The target is a helix-turn-helix protein from Flavobacterium, possibly a single domain of it.

Target sequence: MSDSIIVHNLDVQQLKEIINTTVKNQLNDVFEALKREKNETLLTREETYRLLKIDSTTLWYWTRDGKLKCYAIGNRRYYKKSEVLECLTLLKK

Starting nanobody, numbered sequentially along the chain: QVQLQESGGGLVQSGGSLRLSCAASRNISDFYAMGWYRQAPGNQRELVASINDEGDTIYVDSVKGRFTISRDIAENTVYLQMNSLNPEDTAVYYCKGELTRGGRDYDYWGKGTQVTVSS

Here is the predicted structure of the unmutated complex.
């Protein structure tokens, strides 16, 4: 019976809790992985200041001051959505 | 097609002045920002001054009060007036234009002009 488990003193309630915790942990891992994929979305200047609810001039100042990093691919510029969202958290502190 | 051409660089003695010009191949009012950057040997390119489409200006602390960025829409040109130059201002100066076209954001650079300040 190499594929069997003999469990002593484990009632139905304890088994349910183990299953629920394991399922919740796996779902959390999947959810965090999906969140990370979404957070690598590249944003334009307009998408960025609309997301932050600021005007384009304010975004220009924030980029200059280093509050937000702007990235380049060739001659095109982008903001990383994950970093833009982190900027909102820092500003509220 | 966007092209930027710098001019006005050269050799100047410490305490002297130069005016850099950046001529654009398209209407400079189309850029949401334009600016001047510089790169000394062994260093990374750094912002010197920038001007946006509303006329707001930004300067790095080391040039405040000495340099003035301006633009002339009729001449299609951005200027950098550099006064009270010192040897630390020696660098290649680059013009940059920032433009949104077709919902995408682009940077355009000039080829650069050398500024050398002798002691």
């Amino acid at each position: 019976m190499s594929d069997s488990i003999i469990v002593h003193n484990l009632d139905v309630q304890q088994l349910k809790e183990i299953i629920n915790t394991t399922v919740k942990n796996q779902l959390n891992d999947v959810f965090e992985a999906l969140k990370r994929e979404k957070n690598e979305t590249l944003l334009t200047r307009e998408e960025t200041y609309r997301l932050l609810k600021i005007d384009s001039t304010t975004l220009w100042y924030w980029t200059r001051d280093g509050k937000l990093k702007c990235y380049a691919i060739g001659n095109r510029r982008y903001y990383k959505k994950s970093e833009v969202l982190e900027c909102l958290t820092l500003l509220k502190k | 097609q966007v092209q930027l051409q710098e001019s006005g660089g050269g050799l100047v003695q410490s305490g002297g002045s130069l005016r850099l010009s950046c001529a654009a191949s398209r209407n400079i009012s189309d850029f949401y920002a334009m600016g001047w950057y510089r790169q000394a040997p062994g260093n990374q390119r750094e912002l010197v001054a920038s001007i946006n489409d509303e006329g707001d200006t930004i300067y790095v602390d080391s040039v405040k009060g000495r340099f003035t960025i301006s633009r002339d829409i009729a001449e299609n040109t951005v200027y950098l007036q550099m006064n009270s130059l010192n040897p630390e201002d020696t660098a290649v100066y680059y013009c940059k234009g920032e433009l949104t076209r077709g919902g995408r954001d682009y940077d355009y650079w000039g080829k650069g002009t050398q500024v050398t300040v002798s002691s």

All structures and outcomes here are computed predictions, and none has been confirmed by experiment.

Problem: Hypothetically, would Y106P make this nanobody worse at binding the target, or better?

Solution: Far worse, by prediction. In CDR3, Y106 rests against target N75 and R76, while its neighbors form backbone hydrogen bonds with the target. With proline, the binder cannot be placed reliably. Proline removes the aromatic ring and restricts the backbone, which probably disrupts this pairing.

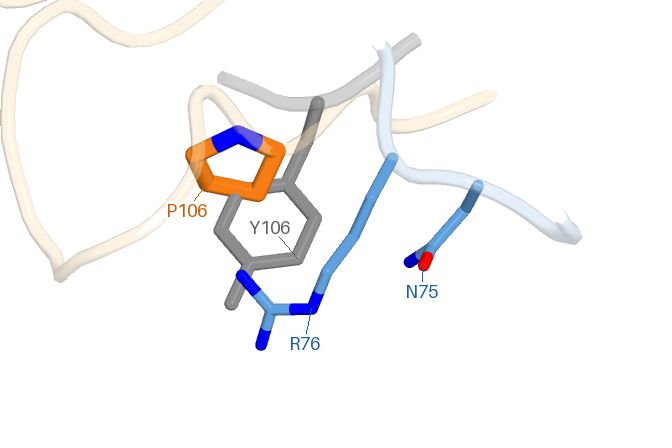
Y106P beside target N75 and R76, with the old side chain gray, the new one orange and target residues blue. Each close-up shows one of several predicted models, with close polar atoms joined by dashes; the text counts only contacts that most of the models share.

Problem: What is the predicted effect of Y32L on binding?

Solution: Negative. Y32 in CDR1 lies against target R45, and the leucine variant has no dependable binding position. An aromatic face can pair favorably with arginine, which may be what leucine lacks.

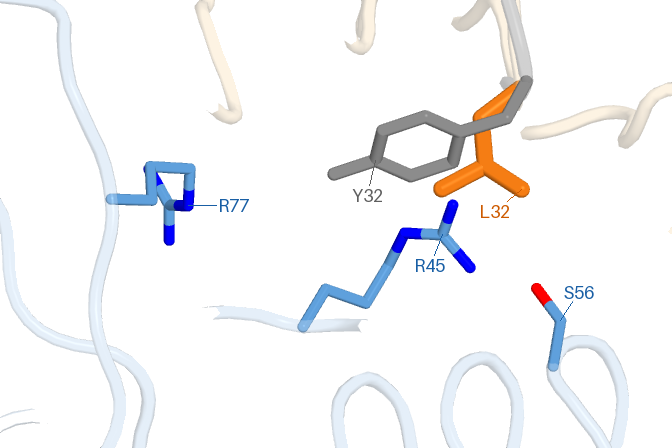
Y32L with target R45, S56 and R77.

Problem: Might the variant with T57D and I58N be expected to bind more poorly?

Solution: Yes, poorer binding is expected. In CDR2, binder T57 only grazes target W60 and Y61, whereas I58 sits against both and against target R64. The variant's placement is uncertain. Losing hydrophobic cover on the aromatic rings is a plausible cause, but the mutations cannot be judged separately.

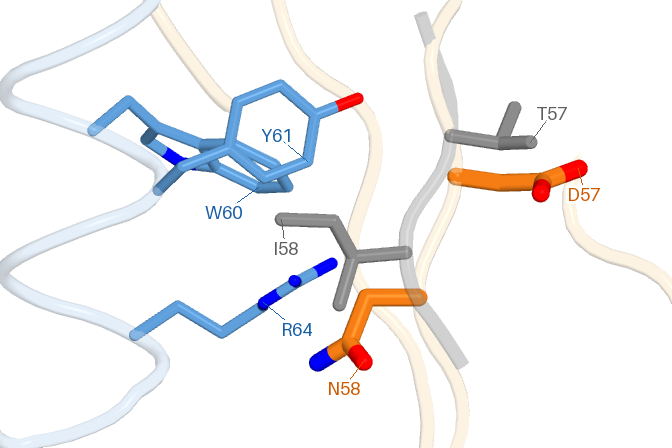
T57D and I58N with target W60, Y61 and R64.

Problem: Would T100A make predicted binding worse or better?

Solution: Neither, so the starting sequence remains the working design. T100 in CDR3 just brushes target R45, and alanine makes no consistent contact. Binder Y106 also loses touch with target N75, apparently at little cost.

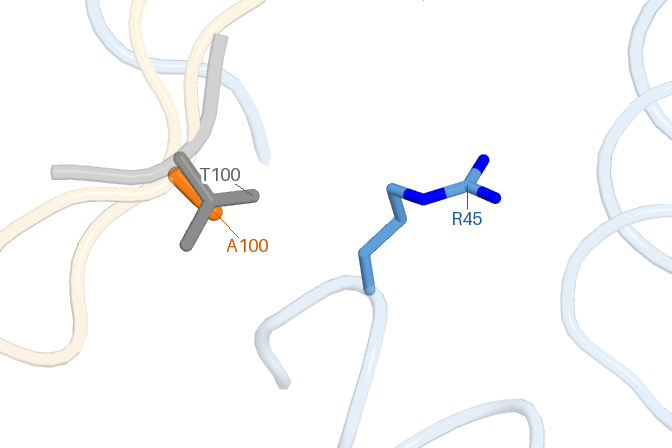
T100A beside target R45.

Problem: What is the computed effect of I58R together with D105Y?

Solution: Strongly negative, and no reliable complex emerges. Arginine at 58 would bring a positive charge near target R64. Tyrosine at 105 replaces a CDR3 aspartate that hydrogen-bonds to the backbone of target R45. Either change could be responsible.

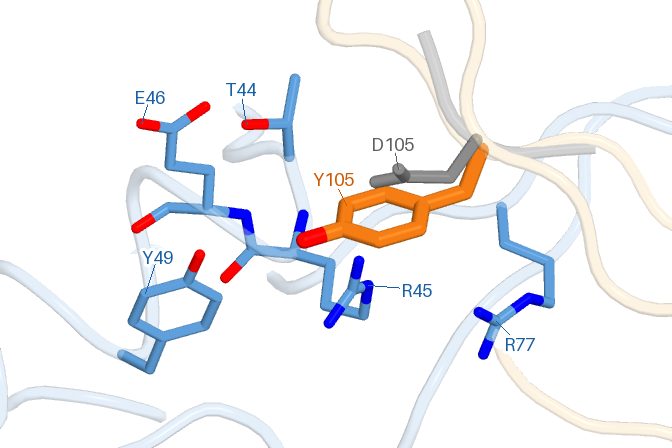
D105Y laid onto the earlier design's pose, with target T44, R45, E46, Y49 and R77.

Problem: Might the Y32T variant be expected to bind more poorly?

Solution: Yes, weaker binding is predicted. Threonine still meets target R45, though binder Y106 loses its contact with target N75. Merely reaching the arginine seems insufficient, perhaps because a small side chain cannot replace a broad ring.

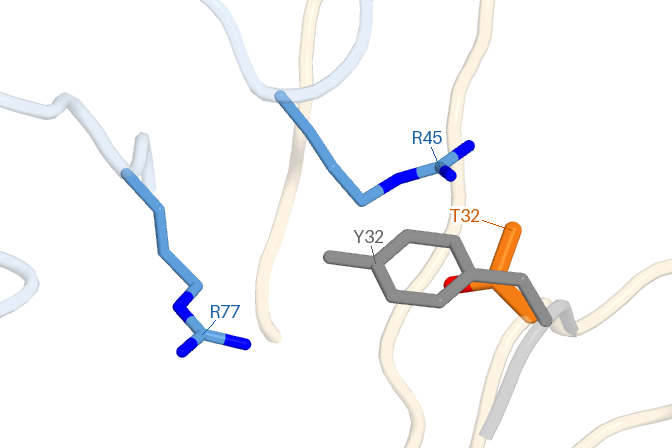
Y32T with target R45 and R77.

Problem: Hypothetically, would I58E weaken binding or strengthen it?

Solution: It is predicted to weaken it. Glutamate keeps isoleucine's contacts with target W60, Y61 and R64, but gains no salt bridge, and binder S50 loses contact with W60. The likely cost is a charge held against aromatic rings without compensation.

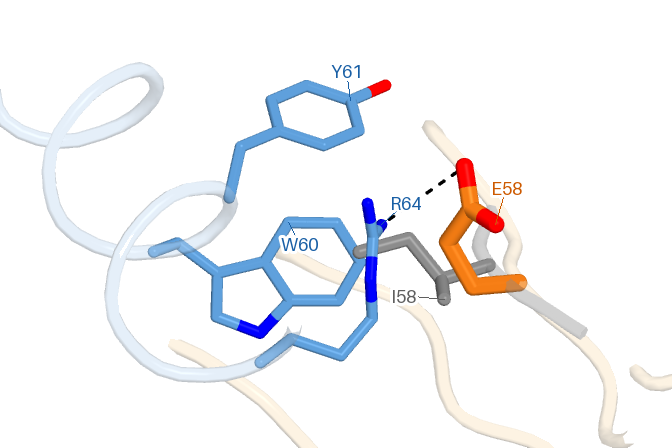
I58E with target W60, Y61 and R64.

Problem: What is the predicted effect of Y32A with I51F?

Solution: Negative. Alanine hardly reaches target R45, while CDR2 position 51 only skims target W60 before and after. Binder E98 gains a salt bridge to target R64, and binder T100 a hydrogen bond to R45, without rescuing the variant. The missing tyrosine is the likelier cause, although I51F may contribute.

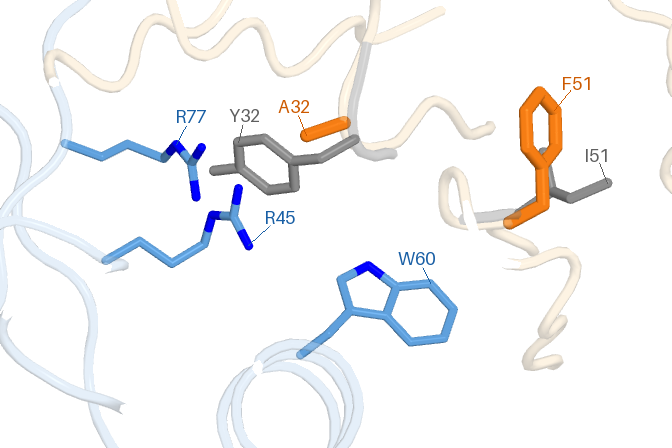
Y32A and I51F with target R45, W60 and R77.

Problem: Should Y32I be expected to reduce binding?

Solution: Yes, a reduction is expected. Isoleucine still touches target R45. Binder E98 gains a salt bridge with target R64, but binder K96 brings a like charge near that arginine, and Y106 parts from target N75. Hydrophobic bulk appears to be no substitute for tyrosine here.

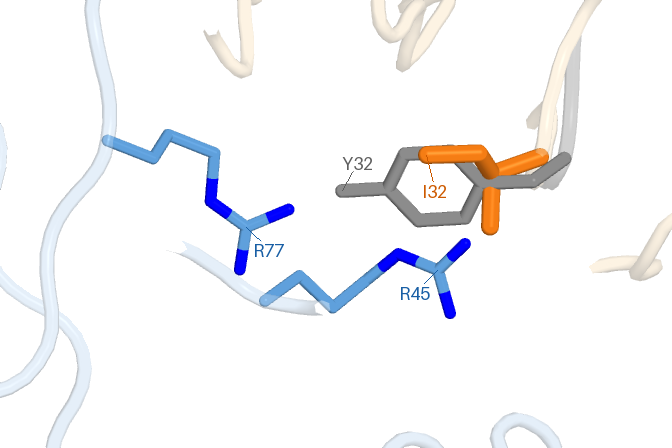
Y32I with target R45 and R77.

Problem: Would D105Q make modelled binding worse or better?

Solution: Far worse. D105 hydrogen-bonds to the backbone of target R45 and pairs its own backbone with target R77. With glutamine, no convincing arrangement is found. A short carboxylate is well suited to accepting a bond from a helix backbone, and a longer, neutral amide probably fits poorly.

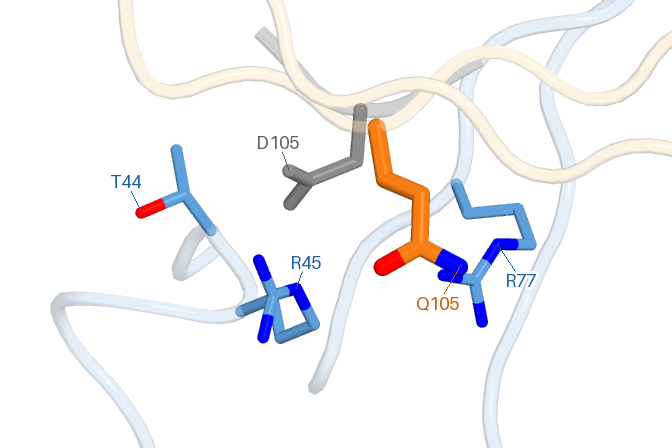
D105Q laid onto the earlier design's pose, with target T44, R45 and R77.

Problem: What is the predicted effect of D56S?

Solution: Positive, and D56S enters the working design. The CDR2 aspartate only skirts target T57, W60 and Y61, whereas serine settles against Y61. Binder D107 also gains a backbone hydrogen bond to target N75. Removing the charge may let CDR2 lie closer to the aromatic patch.

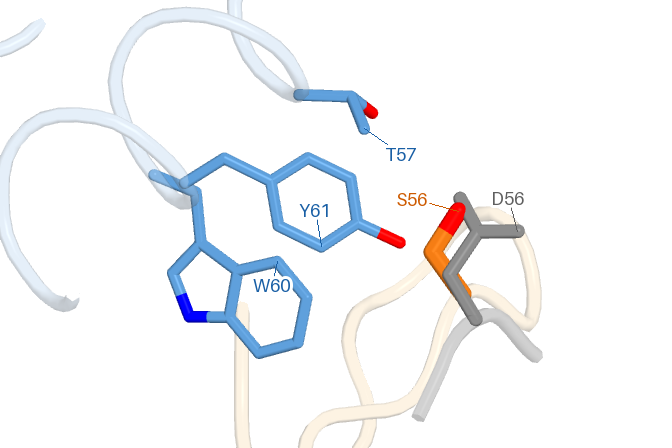
D56S with target T57, W60 and Y61.

Problem: With D56S in place, might Y32L be expected to give poorer binding?

Solution: Yes, much poorer binding is predicted. Replacing the tyrosine that leans on target R45 again leaves the complex ill defined. The gain in CDR2 does not seem to relieve the need for this ring.

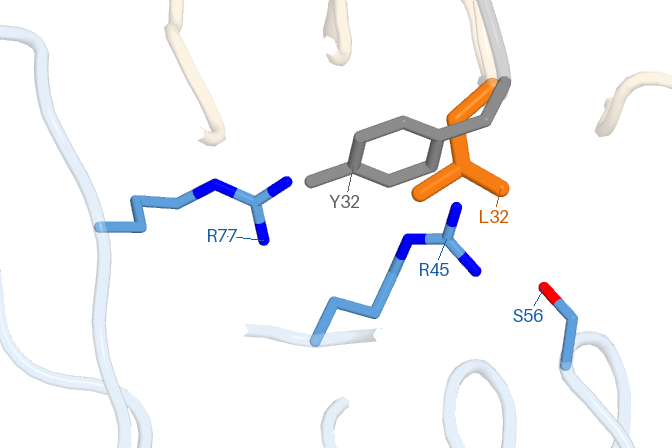
Y32L in the D56S design, with target R45, S56 and R77.

Problem: Hypothetically, would S50Y with N52Y make binding worse or better?

Solution: Far worse, as modelled. Both small CDR2 residues fit against target W60, and N52 also hydrogen-bonds to target T57. The variant has no trustworthy placement. The tyrosines may crowd W60, though neither can be singled out.

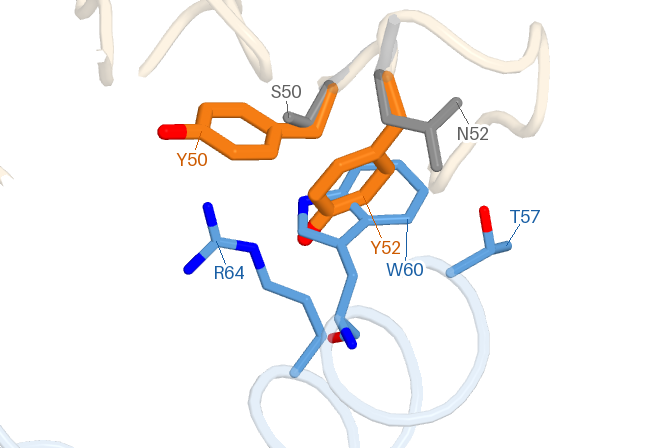
S50Y and N52Y laid onto the earlier design's pose, with target T57, W60 and R64.

Problem: What is the computed effect of T57I combined with D105Q?

Solution: Strongly negative, with the binding position again unresolved. Binder T57 has only marginal contact with target W60 and Y61, while D105 holds the backbone of target R45 and R77. D105Q alone was already very damaging, so it probably accounts for this result.

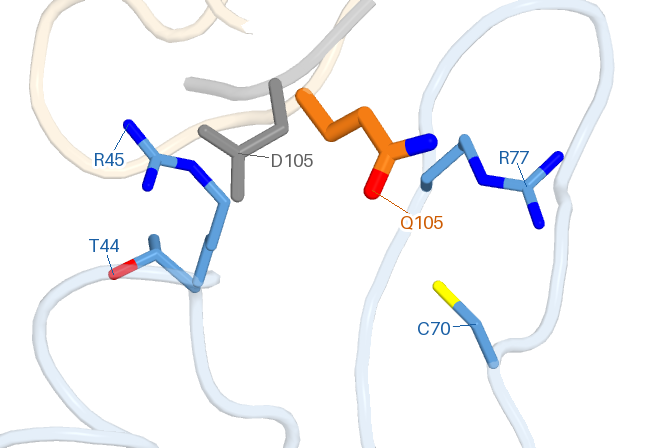
D105Q laid onto the earlier design's pose, with target T44, R45, C70 and R77.

Problem: Might the variant with S56F and D107E be expected to bind more poorly?

Solution: No, it is predicted to bind better, and both mutations join the working design. Phenylalanine at 56 trades serine's contact with target Y61 for target T57 and W60. In CDR3, E107 keeps the salt bridge to target R77 and the backbone pairing with target N75, exchanging the other hydrogen bond to N75 for packing. Binder E98 also comes to rest on R77. Broader packing may explain the gain, but neither mutation is isolated.

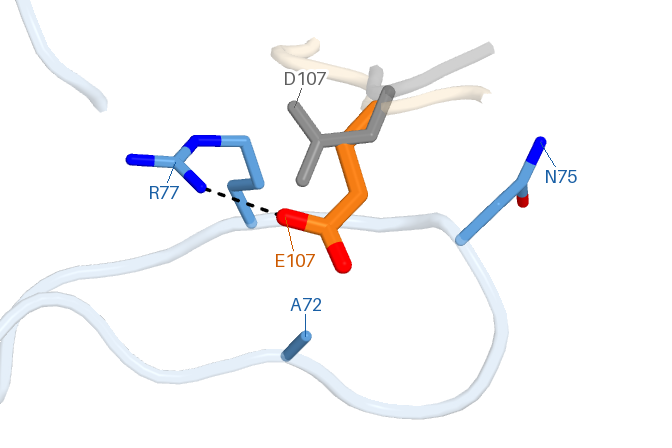
D107E with target A72, N75 and R77.

Problem: Would F56A with I58Y make predicted binding worse or better?

Solution: Better, and both are carried into the working design. A56 lies against target W60 and Y61, where phenylalanine met target T57 and W60. Y58 retains the contacts with target W60, Y61 and R64, and reaches target D65 with a hydrogen bond. New hydrogen bonds also link binder S50 to R64 and the backbone of binder T57 to Y61. Tyrosine plausibly supplies hydrophobic cover plus a polar tip, with alanine leaving it room, but the gain belongs to the pair.

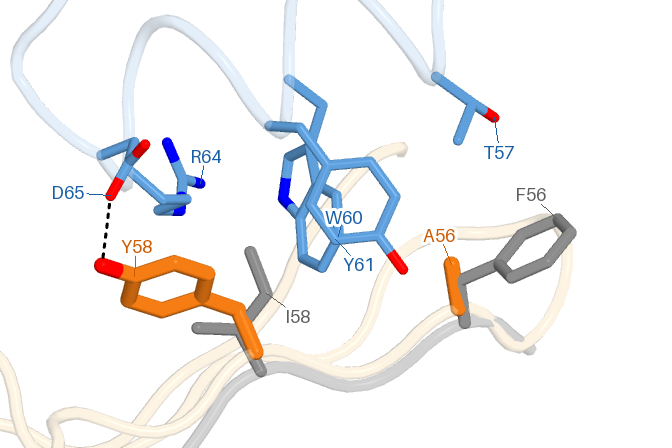
F56A and I58Y with target T57, W60, Y61, R64 and D65.

Problem: What is the predicted effect of K96E with E107Y?

Solution: Negative, so neither is kept. In CDR3, E96 turns a like-charge encounter with target R77 into a salt bridge. Y107 gives up glutamate's bridge to R77, keeps the backbone pairing with target N75, touches target A72 and hydrogen-bonds to the backbone of target G74. Binder A33 and T100 gain contacts with target W60 and R45 respectively, while binder Y32 loses a hydrogen bond to R77. The contacts do not clearly explain the decline, though R77 may be better held from positions 107 and 32.

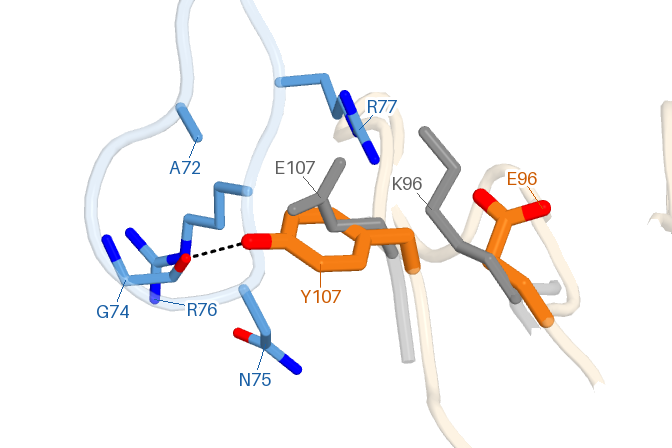
K96E and E107Y with target A72, G74, N75, R76 and R77.

The best design overall carries D56A, I58Y and D107E relative to the start. It is predicted to bind far better than the starting nanobody, with moderate confidence in its modelled interface.

Final sequence: QVQLQESGGGLVQSGGSLRLSCAASRNISDFYAMGWYRQAPGNQRELVASINDEGATYYVDSVKGRFTISRDIAENTVYLQMNSLNPEDTAVYYCKGELTRGGRDYEYWGKGTQVTVSS

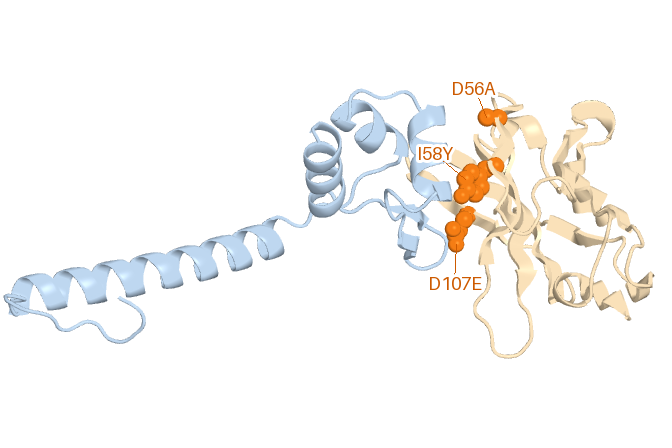
The whole final complex, with the target pale blue, the binder pale orange and side chains that differ from the start as orange spheres.

The predictions favor a binder whose CDR2 covers the target helix bearing W60, Y61, R64 and D65. That means an uncharged residue at binder position 56 and a hydrophobic or aromatic one at 58, with alanine and tyrosine the best pair tried. Small polar residues at 50 and 52 complete the fit around W60.

Around target R45 and N75 to R77, they favor tyrosine at binder position 32, aspartate at 105, a backbone free to pair with the target around Y106, and probably an acidic residue at 107. Position 100 tolerates alanine. They disfavor aliphatic or small residues at 32, negative charge at 56 or 58, paired bulky rings at 50 and 52, glutamine at 105 and proline at 106.